Q: How does a small protein grip a surface where greasy side chains lie among charged and polar ones? The site belongs to a putative acetyltransferase from Moritella viscosa, and the candidate is a 93-residue minibinder.

Target: MNIDIRKAESSGYASQLTQENMKVYYKARNLTWDPALFTANWHVFENKEVYFNAKRVGVLRLSFGDSNCYIRDVQIEPEYQGLGIGKQCLSYIVEYANMRNDIWIKLRVFAENPASNLYCRFGFKVLTESNGLIEMGLELNATSVHLSVFPSPPAL

Starting binder: MVTEEEVKELIHEVADKMLELLAKVKEKREEGEEEEAEELYERFKKAKDIYLNAIDDFPYDGPSTAFQRFQDMEELQKKYNKYKKALDELLSQ

A: It has to cover the nonpolar patches while leaving polar groups either a partner or access to water. Every structure and binding effect described here is computed rather than measured. Each mutant is built on and compared with the reference, the best design so far, initially the starting binder.

Q: Binder Tyr51, in helix 2, hydrogen-bonds to target Asn41 and touches Val44, while binder loop residue Arg69 makes a backbone hydrogen bond with target Ser130. What do Y51G and R69H do together?

A: Predicted binding is greatly reduced, and no reliable pose emerges. Glycine removes the ring and may loosen the helix, though the two mutations cannot be separated.

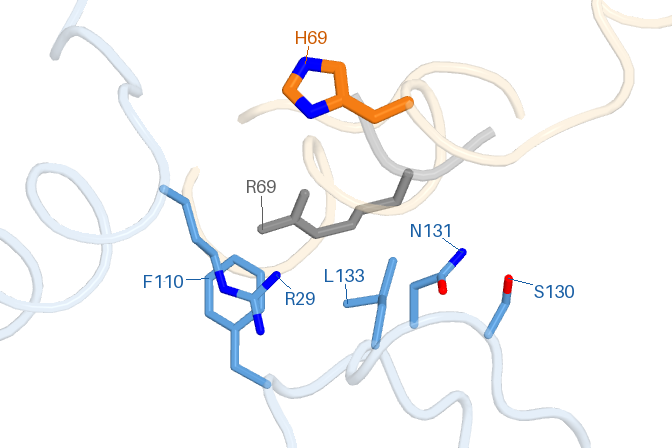
R69H near target Phe110, Ser130 and Asn131, with the old side chain gray, the new one orange and target residues blue. In every panel, a dashed line is a polar contact in that particular model; the text counts only contacts that most of the models share.

Q: What about K48F with Y60W? Binder Lys48, in helix 2, rests on target Val44, and binder loop residue Tyr60 has no steady contact.

A: This mutant scores far below the reference. Phe48 touches target Val44, Ser152 and Pro153, and Trp60 reaches target Leu37, but the binder shifts and its Pro63 leaves target Trp33. The added bulk may fit poorly despite the new contacts.

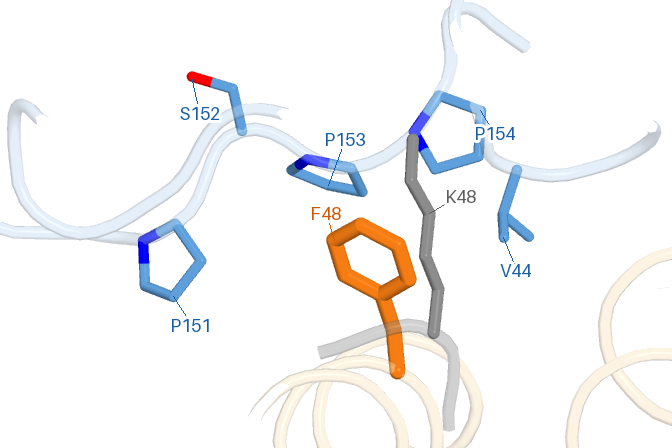
K48F with target Val44, Ser152 and Pro153.

Q: Binder Ile11, in helix 1, meets target Leu37, and binder Ile55, in helix 2, meets target Phe45 and Arg72. How does I11W with I55K fare?

A: Predicted affinity is much lower, with no dependable placement. Tryptophan may be too large, or lysine may be repelled by target Arg72.

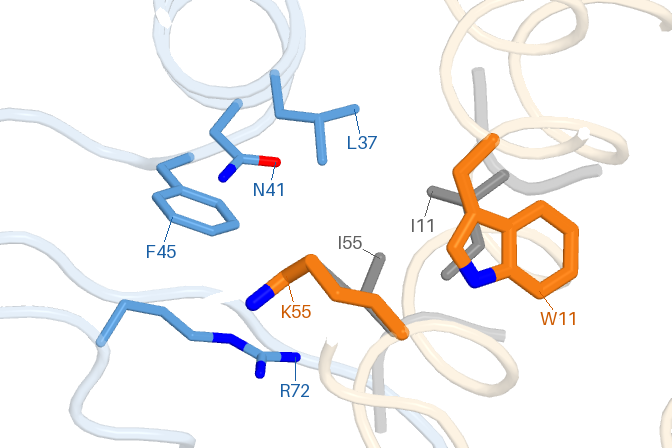
I11W and I55K laid onto the reference pose, with target Leu37, Phe45 and Arg72.

Q: And G62Q, where the binder's loop glycine grazes target Tyr26?

A: Predicted binding is about the same. Gln62 lies against target Leu31 and Phe110 in a shifted pose, with contacts gained and lost elsewhere. Extra contacts alone evidently need not help.

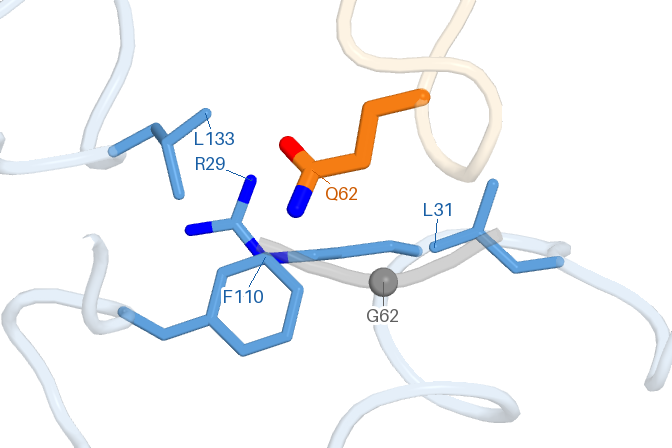
G62Q with target Leu31 and Phe110, the old binder laid onto the new pose.

Q: Binder Phe44, in helix 2, only brushes target Val44. What happens with F44Q?

A: It scores about level with the reference. The pose shifts and Gln44 holds no steady contact, suggesting that the ring contributes little to the interface.

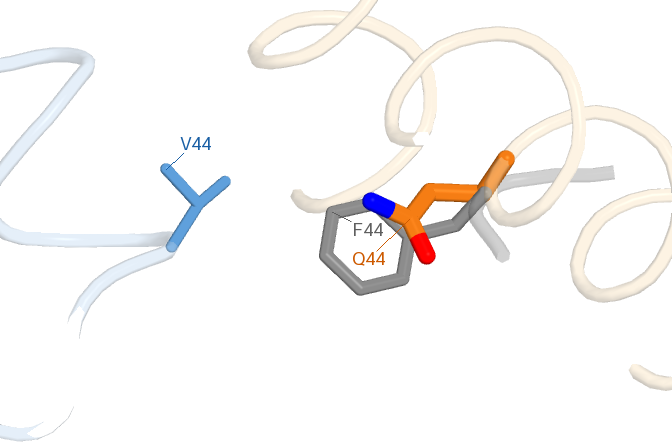
F44Q beside target Val44.

Q: What of S64H, at a binder loop serine that skims target Tyr26?

A: Predicted affinity hardly moves. His64 meets target Leu31 and binder Gln68 meets target Asn131, while binder Pro63 loses target Trp33, perhaps an even trade.

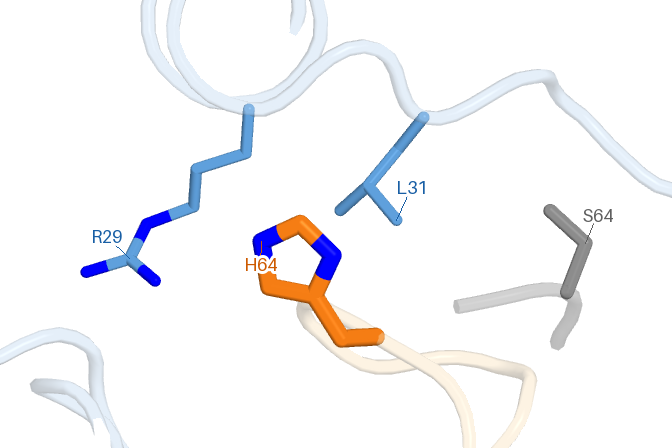
S64H with target Arg29 and Leu31, the old binder laid onto the new pose.

Q: Returning to binder Phe44 and its faint contact with target Val44, what does F44W do?

A: Predicted binding is essentially unchanged. The pose shifts, and Trp44 just grazes target His43. Since glutamine and tryptophan are both tolerated, the position seems peripheral.

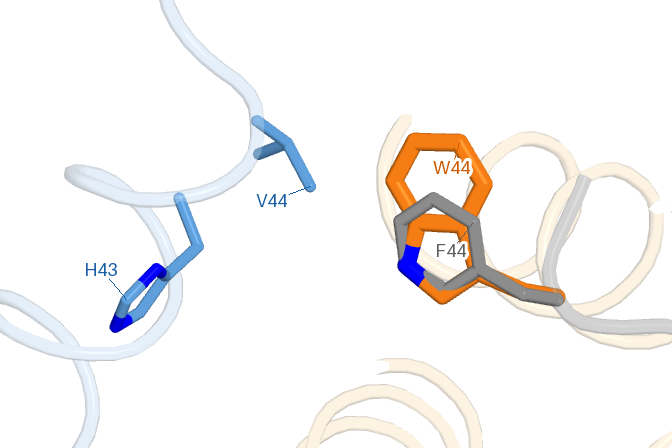
F44W with target His43 and Val44.

Q: Binder Ala15, in helix 1, lightly touches target Leu37 and Ala40. How about A15K?

A: It is computed to be highly unfavorable. Lys15 presses against both residues, probably forcing a long, charged side chain into a tight nonpolar space.

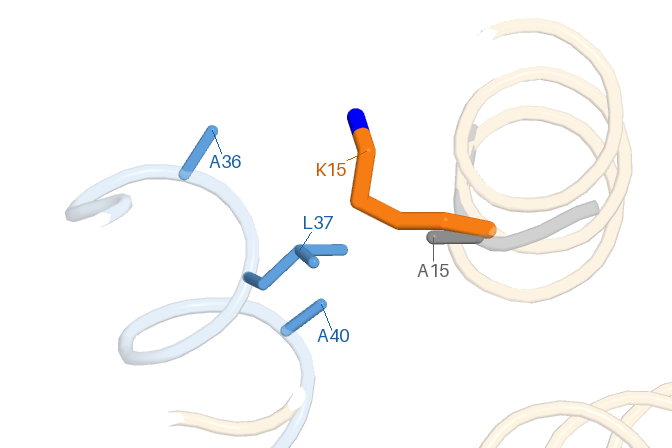
A15K with target Ala36, Leu37 and Ala40.

Q: One turn along, binder Leu19 covers target Ala40 and His43. What follows from L19K?

A: Predicted affinity is lower. Lys19 keeps target His43 but loses Ala40 as the pose shifts. Lysine is probably a poorer cover for alanine's methyl group.

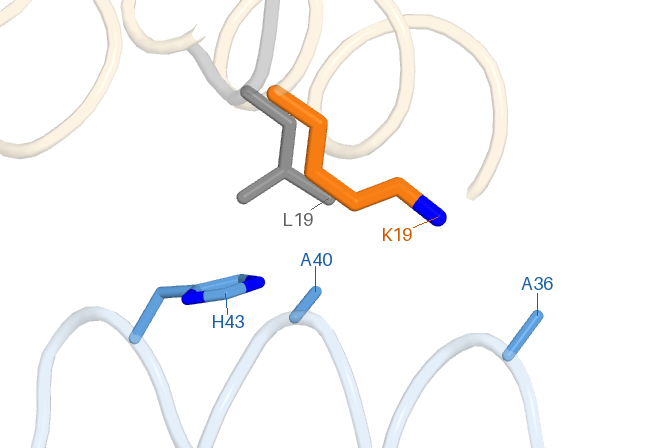
L19K with target Ala36, Ala40 and His43.

Q: Binder Lys8, in helix 1, forms a salt bridge with target Asp34, and binder Ile55 sits against target Phe45 and Arg72. What about K8Y with I55R?

A: The pair is predicted to impair binding severely. The binder adopts a different pose, with Tyr8 on target His43 and Val44. Arg55 hydrogen-bonds to the backbone of target Arg100, close to its like charge. Losing either the salt bridge or the isoleucine's packing could be responsible.

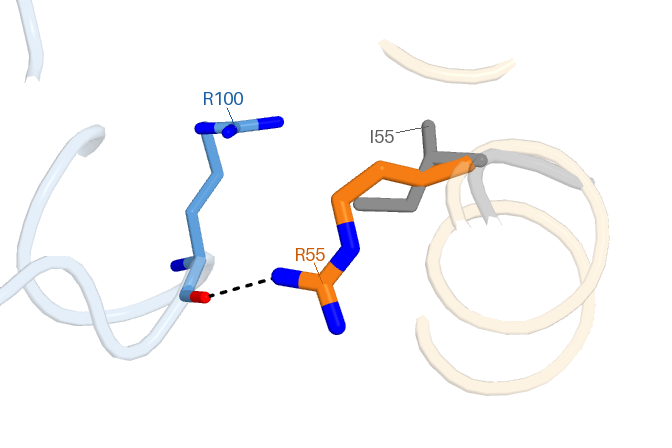
I55R with target Arg100, the old binder laid onto the new pose.

Q: And M18R? Binder Met18, in helix 1, lies across target Ala40 and Val44.

A: Predicted binding falls sharply, and the complex has no trustworthy arrangement. Those nonpolar side chains presumably cannot compensate for burying arginine's charge.

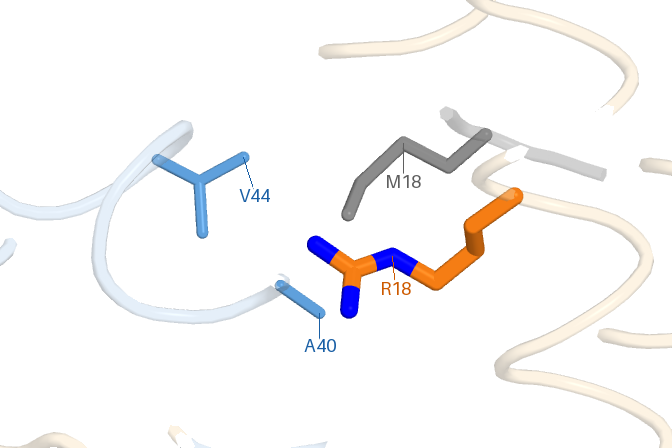
M18R laid onto the reference pose, with target Ala40 and Val44.

Q: Binder His12, in helix 1, hydrogen-bonds to target Asp34 and leans on Leu37. What does H12K do?

A: It scores far below the reference. Lys12 finds no steady contact, the pose shifts, and binder Ile11 loses target Leu37. A nearby opposite charge apparently cannot replace histidine's shape and hydrogen-bond geometry.

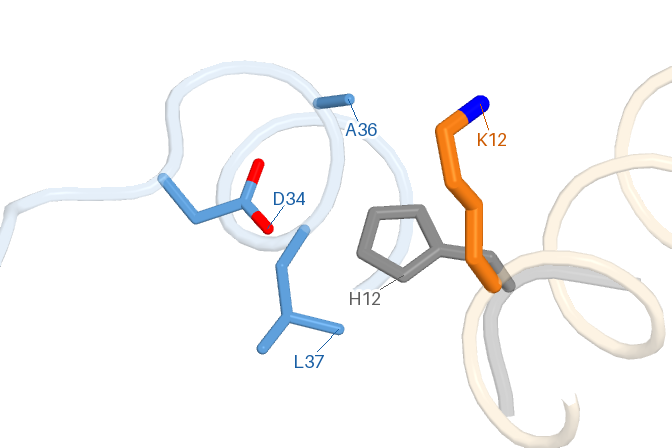
H12K with target Asp34, Ala36 and Leu37.

Q: How does K48E with Y51A fare? Both original binder residues touch target Val44, and the tyrosine also hydrogen-bonds to target Asn41.

A: Predicted affinity is far lower, and no pose is reliable. Both mutants that strip the ring from binder position 51 fare badly, suggesting that it matters, although each carries a second mutation.

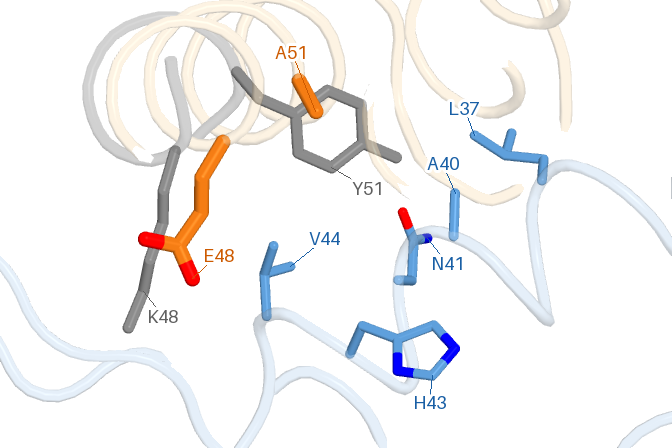
K48E and Y51A with target Leu37, Asn41 and Val44.

Q: Binder loop residue Gln71 hydrogen-bonds to target Ser130. What about Q71I?

A: The mutation is computed to be roughly neutral. Ile71 has no lasting contact, while binder Tyr60 gains target Leu37, so the hydrogen bond looks dispensable. The starting binder is still the reference.

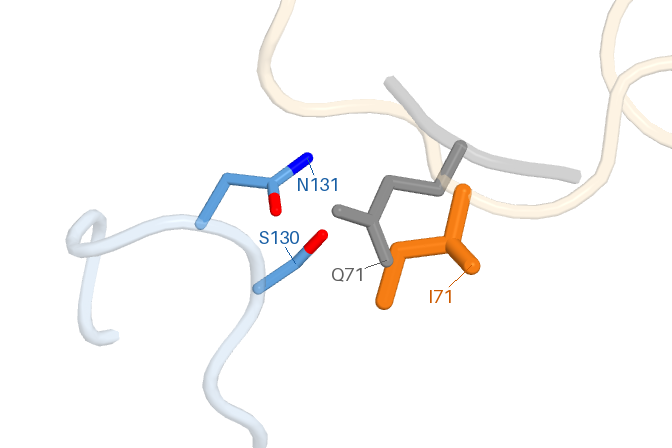
Q71I with target Ser130 and Asn131.

Q: Binder Asp56, in helix 2, touches and hydrogen-bonds to target Tyr70, forms a salt bridge with target Arg72, and has a backbone hydrogen bond with target Arg108. What does D56N do?

A: Predicted binding is improved, and this mutant becomes the reference. Asn56 replaces the salt bridge with a hydrogen bond to the same arginine and keeps the other contacts. A neutral amide may cost less to withdraw from water than a carboxylate.

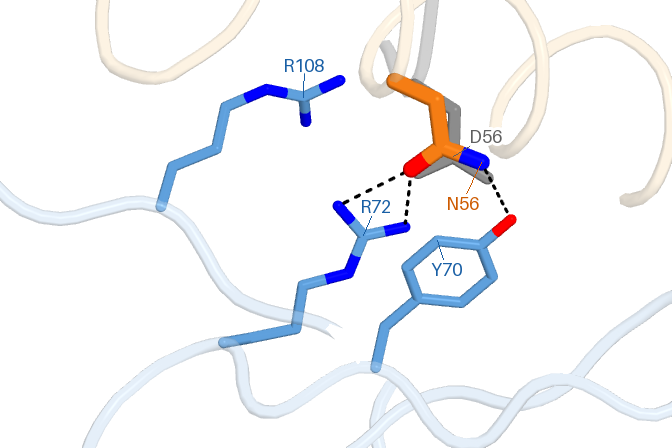
D56N with target Tyr70, Arg72 and Arg108.

Q: On that background, what about Y51F with P59G? Binder Tyr51 engages target Asn41 and Val44, and binder loop residue Pro59 rests on target Arg108.

A: Predicted affinity is higher, so both join D56N in the reference. In a shifted pose, Phe51 lacks tyrosine's hydrogen bond but contacts target Leu37, Ala40, Asn41 and Val44. Gly59 only brushes target Arg108 and Leu133, while binder Asp61 gains salt bridges with target Arg72 and Arg108. Binder Ile11 and His12 ease off target Leu37, and binder Ile55 leaves target Arg72. Better ring burial, a freer loop or both could explain the gain.

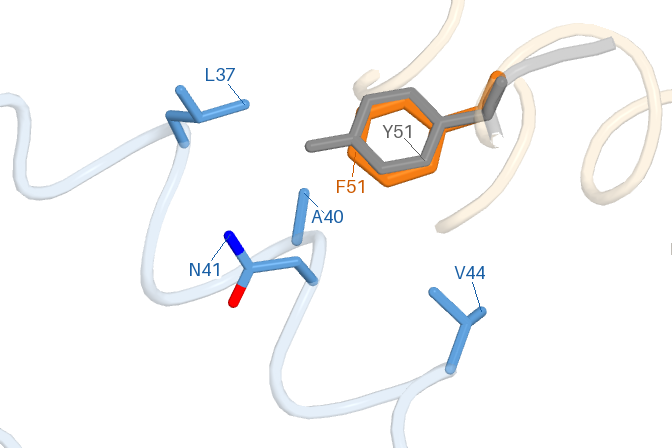
Y51F with target Leu37, Ala40, Asn41 and Val44.

Q: Binder Ile11 now scarcely reaches target Leu37. What happens with I11S?

A: Predicted binding is reduced, so isoleucine stays. Ser11 makes similarly faint contact, which leaves the loss unexplained locally. Among several rearrangements, binder His12 regains target Leu37 while binder Phe51 loses it. Serine may also support helix 1 less well.

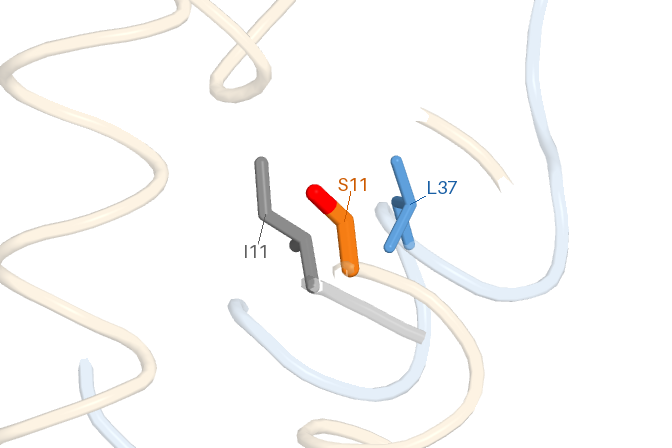
I11S beside target Leu37.

Q: Which design is best overall?

A: The one carrying Y51F, D56N and P59G, whose predicted binding is far better than the starting binder's.

Final binder: MVTEEEVKELIHEVADKMLELLAKVKEKREEGEEEEAEELYERFKKAKDIFLNAINDFGYDGPSTAFQRFQDMEELQKKYNKYKKALDELLSQ

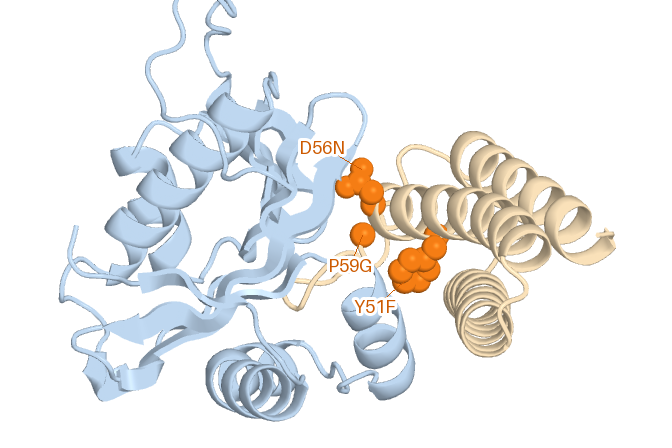
The final complex, with the target pale blue, the binder pale orange and side chains that differ from the start as orange spheres.

Q: What does this target want from a binder?

A: The predictions favor nonpolar cover for the target stretch from Leu37 to Phe45, supplied by binder Met18, Leu19, Ile55 and a ring at position 51, alongside the untested Leu22 and Leu52. They also favor keeping binder Ala15 small, Ile11 in place and His12 paired with target Asp34. Near target Arg72 and Arg108, they prefer a neutral amide at binder position 56, which retains only its backbone hydrogen bond in the final model, where binder Asp61 supplies the salt bridges. Binder positions 44, 62, 64 and 71 tolerate the mutations tried without benefit. What the predictions disfavor most clearly is a long, positively charged side chain at binder position 12, 15, 18 or 19. Charge at 55 and loss of the ring at 51 also look worth avoiding, though that evidence comes only from paired mutations.